Designing a minibinder for a putative pre-16S rRNA nuclease

How can a small helical protein cover exposed hydrophobic side chains while satisfying the charged and polar groups around them? That is the problem posed by this site on a putative pre-16S rRNA nuclease from Betaproteobacteria, where helices, strands and loops all contribute to the surface.

Target sequence: MTQFNTYDLKEIIEKKGSVLAFDLGIKKIGVAVGNNVLKTSRNLITFYSKNKNQRIEKIKQLVNEWQPVYLVLGLPLNQDLSANDTTKFCINTAKDIEKNINLPIFFVNENYSSTSAEEFIKDLGNKKQKNNNALVDQVAANIILQSHFNEVEKQMRSLDA

Starting binder, 87 residues: MSEDEQIEYMLKRLKEVKEKQEYRAKKNGRDLSGLIDLIILEALPVLIKMEDEDEMDEFLDELYNAESPEEMIKVLKEFKEKIKEQQ

Predicted structure:
Amino acid sequence: MTQFNTYDLKEIIEKKGSVLAFDLGIKKIGVAVGNNVLKTSRNLITFYSKNKNQRIEKIKQLVNEWQPVYLVLGLPLNQDLSANDTTKFCINTAKDIEKNINLPIFFVNENYSSTSAEEFIKDLGNKKQKNNNALVDQVAANIILQSHFNEVEKQMRSLDA
Amino acid sequence: MSEDEQIEYMLKRLKEVKEKQEYRAKKNGRDLSGLIDLIILEALPVLIKMEDEDEMDEFLDELYNAESPEEMIKVLKEFKEKIKEQQ
Repeated sequence: MTQFNTYDLKEIIEKKGSVLAFDLGIKKIGVAVGNNVLKTSRNLITFYSKNKNQRIEKIKQLVNEWQPVYLVLGLPLNQDLSANDTTKFCINTAKDIEKNINLPIFFVNENYSSTSAEEFIKDLGNKKQKNNNALVDQVAANIILQSHFNEVEKQMRSLDA
Repeated sequence: MSEDEQIEYMLKRLKEVKEKQEYRAKKNGRDLSGLIDLIILEALPVLIKMEDEDEMDEFLDELYNAESPEEMIKVLKEFKEKIKEQQ
């Protein structure tokens, strides 16, 4: 079966440099940074924001500091695409970013059953760690970014076949 | 329409696309749920950039009525180009 490519590989190939990834929570946002040439990533920070304006200003600060070529956002899409509060928050935040930051946005579905992303989260997963530990949030953002890089590599390999 | 209502509408329409396309694939003896999920995920960046509700509906209608995964991907790429030209 021919594998279909849904990523815009032209845009990914042309934009070499740093990438920021965000694990979007209503109160806390985890951040990771990576290199899309080396396909490496690391934890960066977790931040708290009281409102939309503070959240966007902090993201603009990070974009100015790191000069990423694109952004990656985690998105908790249910399989049935039901609109719960967390999903709506994430999509609305992506719209705010799109309006305020002129950079391409890629999504990673946090509910996707990717073995690499879910297995790593399960290894760290413990109900105590879900209680807003800043390190866990940064690790989640790192997993989001690495999942993005893994998907890009998968699609590039299918082009060779 | 409020921001939340716009998101709810987007997700409702994307759910209709997903269900239609999964049904069509199963009728043809194929399980394409993973590919359809990736297409849905890639449609969201296009939708959040759209300011025109008629354009949003046109995009969603074309995804819904696509007769193959190749046609869905073609629709996705065409509308990505369309919104780039509007910037």

All structures and binding outcomes here are computed rather than measured. Each round makes replacements in the working design, the best binder so far, and is compared with it.

Round 1. Problem: Does L11N impair binding? Solution: Yes, predicted binding is severely impaired. Binder L11, in helix 1, lies against target A83 and I91. With asparagine, the complex can no longer be modelled with confidence. A polar amide probably suits this hydrophobic spot poorly, and leucine stays.

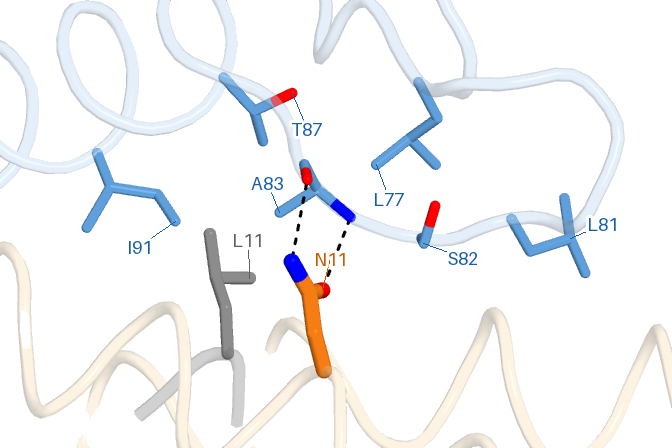
L11N near target L81, A83 and I91, with the old side chain gray, the new one orange and target residues blue. Each close-up shows one of several predicted models, with close polar atoms joined by dashes; only those that persist from model to model count as bonds in the text.

Round 2. Problem: Does K15R make a better binder? Solution: No, a worse one in the prediction. The helix 1 lysine rests on target L81, and arginine touches both L81 and D80. The charge is preserved and a contact added, so the contacts do not explain the decline. Lysine stays.

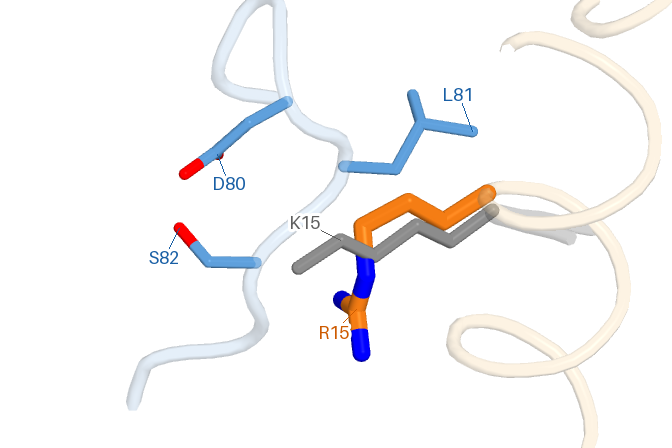
K15R beside target D80, L81 and S82.

Round 3. Problem: Would you keep K80I or drop it? Solution: Drop it; predicted binding suffers greatly. The helix 4 lysine only grazes target T6 and D8. Isoleucine sits closer against both, but binder E42 loses target T6 and Y7, and binder P69 loses target F4. A branched hydrocarbon may fit badly beside this polar loop.

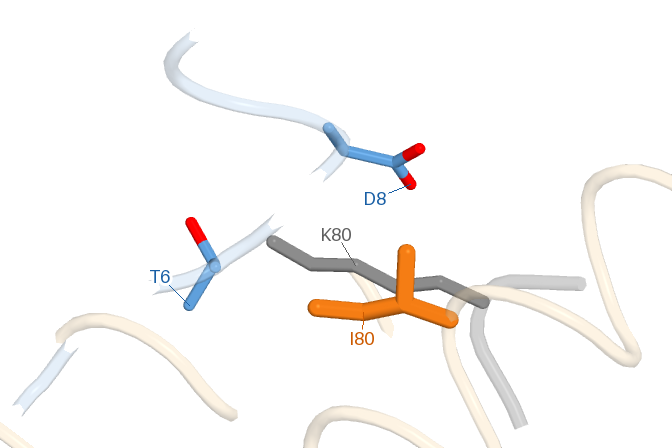
K80I beside target T6 and D8.

Round 4. Problem: Would binding be better or worse after E3D+E70K+I73L? Solution: Worse, the model suggests. D3 in binder helix 1 gains a salt bridge to target K95, but positions 70 and 73 in helix 4 both leave target F4, with L73 meeting target L159 instead. The binder shifts, and its L35 also loses F4. Uncovering that ring may be costly, though no single replacement can be blamed. The set is discarded.

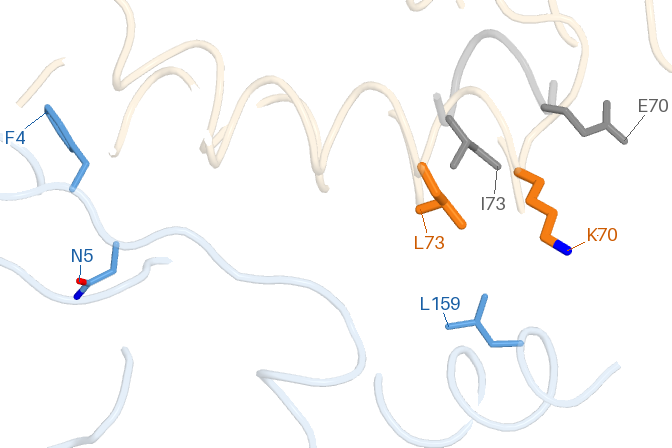
I73L and E70K with target F4, N5 and L159.

Round 5. Problem: Following L11M, how does the binder compare with the working design? Solution: It is predicted to bind far worse. Methionine retains target A83 and I91 and adds L81, yet binder E42 and P69 lose their contacts with the target's N-terminal loop. Alongside round 1, this suggests that position 11 needs leucine's shape as well as its hydrophobicity. Leucine stays.

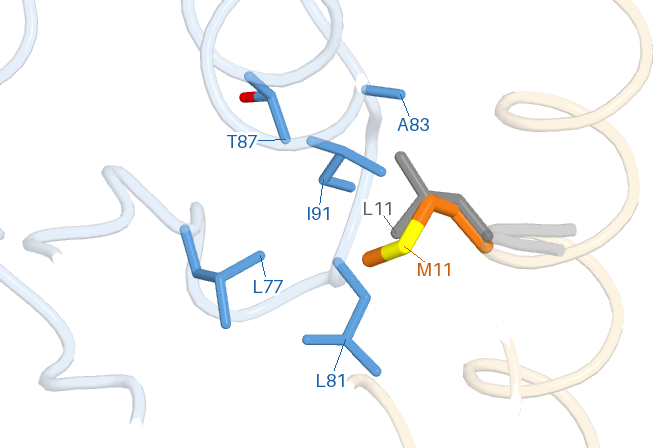
L11M among target L81, A83 and I91.

Round 6. Problem: Is L32K+L35I+E70G expected to enhance affinity, reduce it or leave it alone? Solution: It reduces predicted affinity. Binder loop position 32 has no lasting target contact either way, and I35 in helix 2 still meets target F4. Glycine at 70 hardly reaches that ring and may also loosen helix 4. These effects cannot be separated, and none of the replacements is kept.

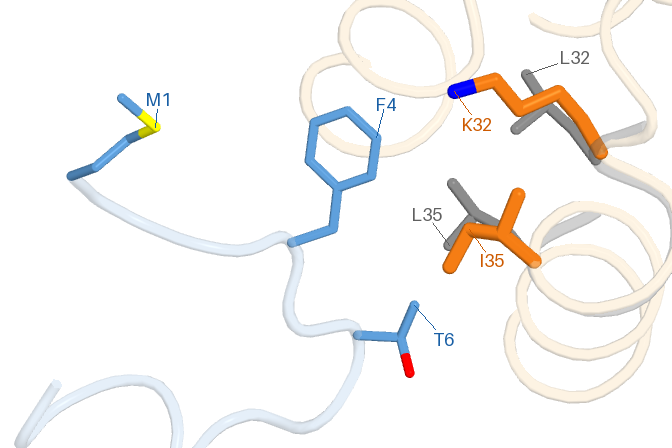
L35I and L32K near target M1, F4 and T6.

Round 7. Problem: Does L38Q impair binding? Solution: No, it improves predicted binding. The helix 2 leucine touches target T6, while glutamine also reaches target E151. Binder E42 now hydrogen-bonds to T6, and binder K77 contacts T6 and hydrogen-bonds to the backbone of target N5. A slender amide seems to suit this polar patch and help its neighbours settle. L38Q joins the working design.

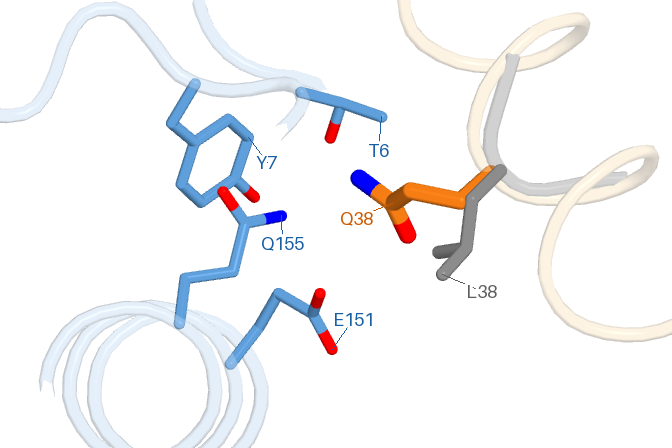
L38Q with target T6, Y7, E151 and Q155.

Round 8. Problem: Does Q38W make a better binder? Solution: No, a much worse one by prediction. Tryptophan keeps target E151 and reaches L9 and Q155, but leaves T6. Binder E42 loses T6 too, and binder L35 loses target F4. The bulky ring plausibly pushes helix 2 away from the target loop. Glutamine stays.

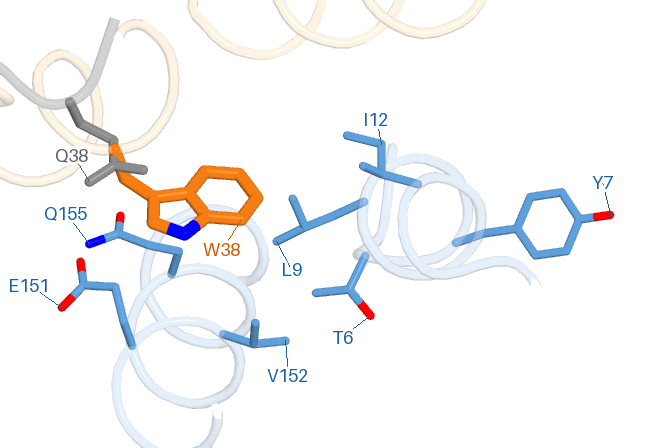
Q38W with target T6, L9, E151 and Q155.

Round 9. Problem: Would you keep L11I+L41M+I48L or drop it? Solution: Drop it; modelled binding falls sharply. The binder adopts a different pose, with I11 detached from the target. In helix 2, M41 spreads beyond target F107 and V108, while L48 trades target K95 and E98 for F107. Conservative replacements can together rearrange an interface, although their individual effects remain unknown.

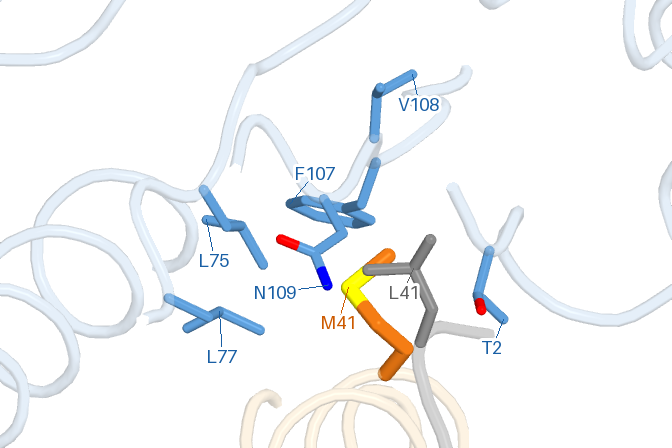
L41M with target L77, F107, V108 and N109.

Round 10. Problem: Would binding be better or worse after I48T+E70P+K84M? Solution: Worse, according to the prediction. Threonine at 48 hydrogen-bonds to target E98 but loses A94, and P70 still touches target F4. Methionine at 84, in helix 4, removes the salt bridges to target D8 and E11. The new hydrogen bond may not repay these losses, and the set is dropped.

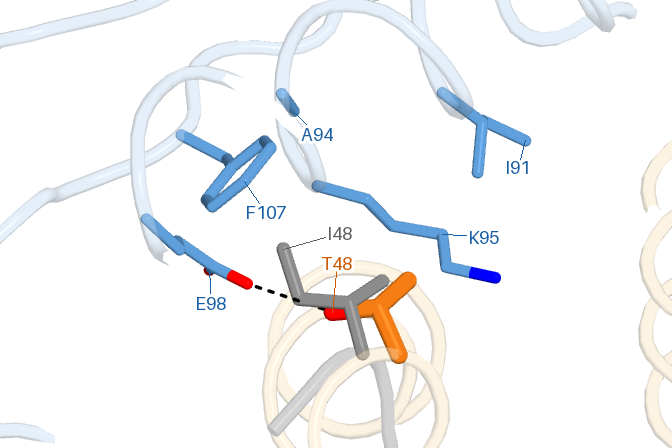
I48T near target A94, K95 and E98.

Round 11. Problem: Following L14A+K15R+E70P, how does the binder compare with the working design? Solution: It is expected to bind worse. Position 14 in helix 1 only brushes target L81 before and after, R15 adds target D80, and P70 retains target F4. Binder E8 loses target K88, and binder I40 loses L81. K15R was unfavorable alone and may contribute again. Nothing is carried forward.

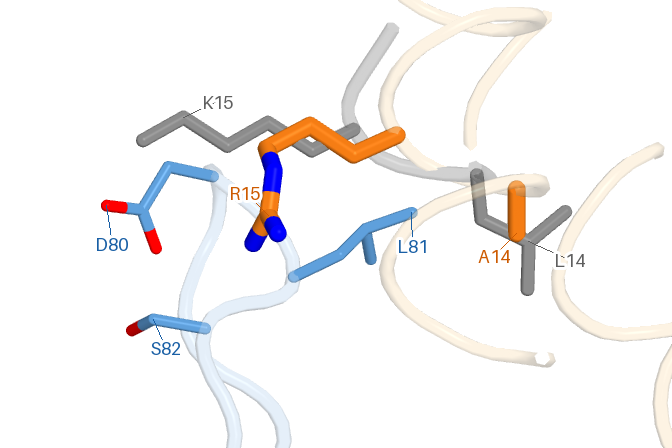
K15R and L14A beside target D80, L81 and S82.

Round 12. Problem: Is Q6F expected to enhance affinity, reduce it or leave it alone? Solution: Predicted affinity is about the same. The helix 1 glutamine hydrogen-bonds to target K95, which phenylalanine only skims, while binder M10 gains contact with target I91. Either the bond matters little or the new packing offsets its loss. Glutamine stays.

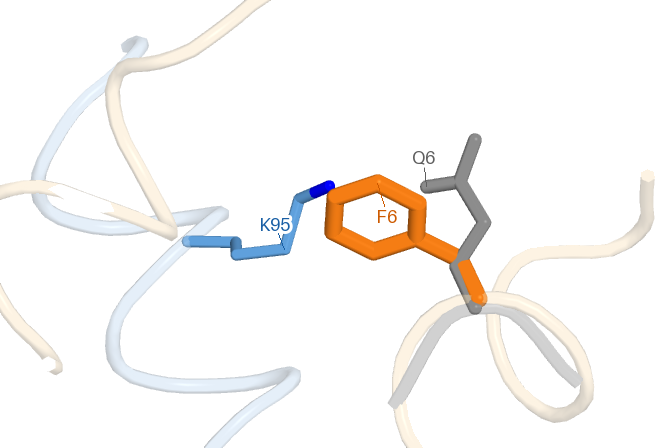
Q6F beside target K95.

Round 13. Problem: Does K84Y impair binding? Solution: Yes, predicted binding is impaired. Tyrosine gives up the salt bridges to target D8 and E11 for a faint contact with target P104, and binder K77 lets go of target N5 and T6. Together with round 10, this suggests that the acidic pair prefers a positive partner. Lysine stays.

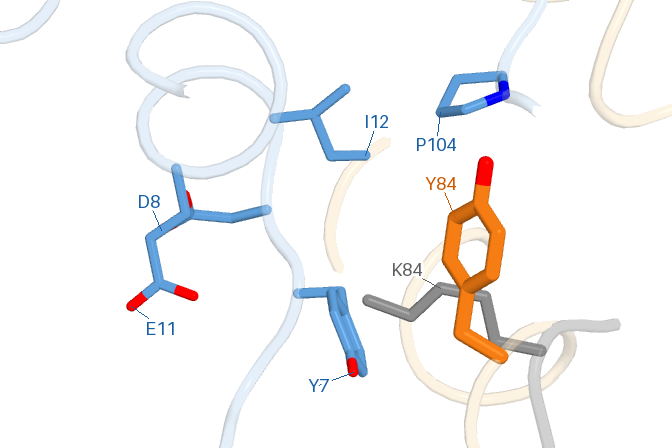
K84Y with target D8, E11 and P104.

Round 14. Problem: Does E42A make a better binder? Solution: No, it is modelled as a worse one. Alanine in helix 2 still touches target T6, but cannot hydrogen-bond to it and no longer reaches target Y7. Binder K77 also loses target N5 and T6, suggesting that these polar contacts support each other. Glutamate stays.

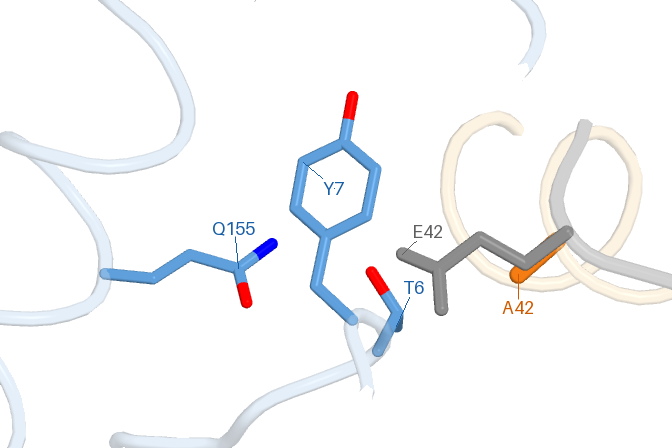
E42A near target T6, Y7 and Q155.

Round 15. Problem: Would you keep E8M+L41M+E70I or drop it? Solution: Drop it; computed binding suffers heavily. M8 in helix 1 still lies against target A83 and K88 but cannot form the salt bridge to K88. M41 adds target L75 and N109, and I70 retains target F4. Binder E42 and K77 lose their hydrogen bonds to the target loop. Extra hydrophobic contact apparently fails to compensate, though no replacement is isolated here.

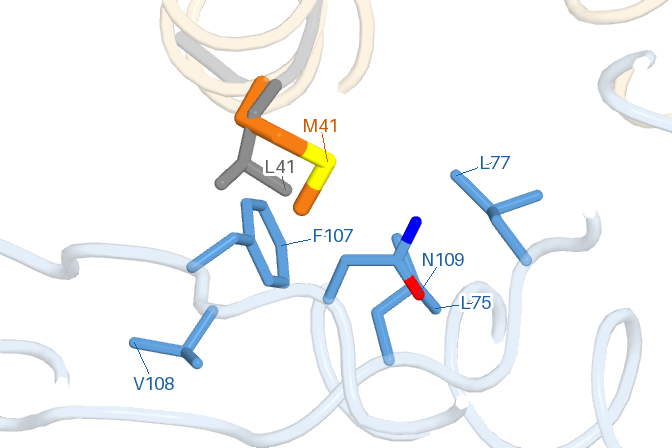
L41M with target L75, F107, V108 and N109.

Round 16. Problem: Would binding be better or worse after I48E? Solution: Far worse, in the prediction. Isoleucine lies against target A94, K95 and E98. Glutamate loses that packing and brings a negative charge close to E98, so repulsion is a likely contributor. Binder K18 also loses its hydrogen bond to the backbone of target Q79. Isoleucine stays.

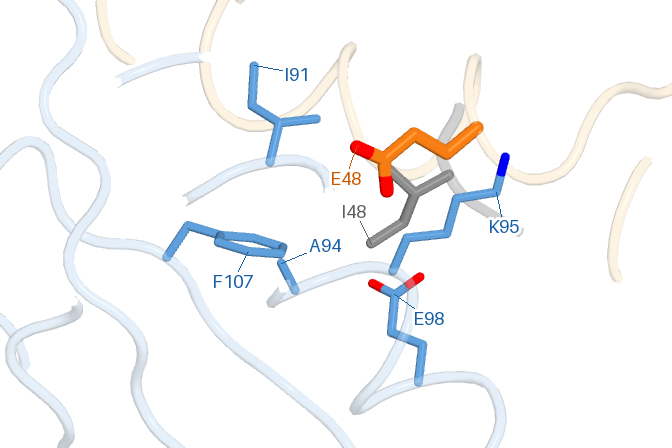
I48E among target A94, K95, E98 and F107.

Round 17. Problem: Following K18Q+R30W+P45V, how does the binder compare with the working design? Solution: It is predicted to bind better. Q18 in helix 1 preserves the hydrogen bond to the target Q79 backbone and the contact with target L81. Loop residue W30 makes no lasting target contact, whereas arginine grazed target F4. V45 meets target F107 as proline did, and may steady helix 2 by restoring a backbone NH. Binder L32 gains F4 as E70 leaves it, and binder Q38 hydrogen-bonds to target Y7. The credit belongs to the set, which joins the working design.

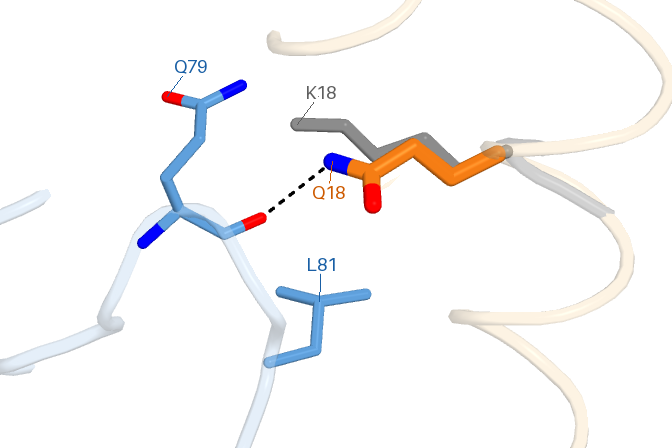
K18Q beside target Q79 and L81.

Round 18. Problem: Is E3D+E42L+K49R expected to enhance affinity, reduce it or leave it alone? Solution: It greatly reduces predicted affinity. Position 3 still just brushes target N92. R49 in helix 2 gains a salt bridge to target E98 and a hydrogen bond to the target I105 backbone. However, L42 cannot hydrogen-bond to target T6, and binder Q38 loses target Y7 and E151. Round 14 makes the loss of E42 a plausible cause, without proving it. The set is discarded.

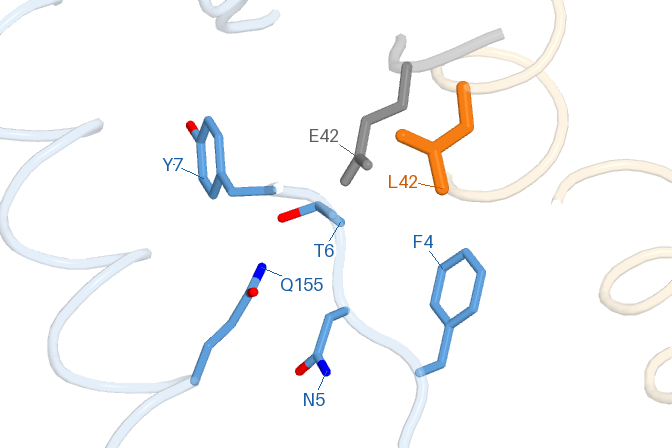
E42L near target F4, T6 and Y7.

The best design comes from round 17. It carries K18Q+R30W+L38Q+P45V and is predicted to bind far better than the start, with a confidently modelled interface.

Final binder: MSEDEQIEYMLKRLKEVQEKQEYRAKKNGWDLSGLIDQIILEALVVLIKMEDEDEMDEFLDELYNAESPEEMIKVLKEFKEKIKEQQ

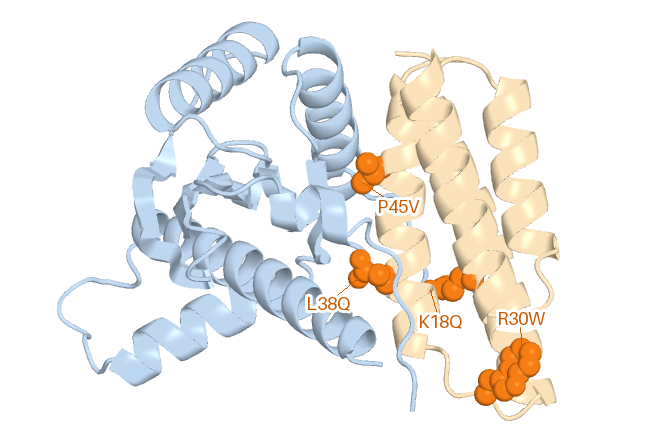
The final complex, with the target pale blue, the binder pale orange and side chains that differ from the start as orange spheres.

What does this target want? The predictions favor a closely fitted hydrophobic centre: binder L11 against target A83 and I91, and binder I48 against target A94 and K95. In the best design, binder L41, L44 and V45 also cover target F107, while binder L32, L35, P69 and I73 surround target F4, although these positions are never tested alone.

Along the target's N-terminal loop and the helix that follows, the predictions favor polar partners. Binder Q38 and E42 hydrogen-bond to target Y7 and T6, binder K77 and K80 bond to the loop's backbone, and binder K84 pairs with target D8 and E11. Lysine is preferred to arginine at binder position 15, while position 6 tolerates phenylalanine.

The predictions argue against asparagine or methionine at binder position 11, a bulky ring at 38, a negative charge at 48, and hydrophobic replacements for E42, K80 or K84. They also warn against trusting a new local contact when the polar contacts around target T6 are lost along the way.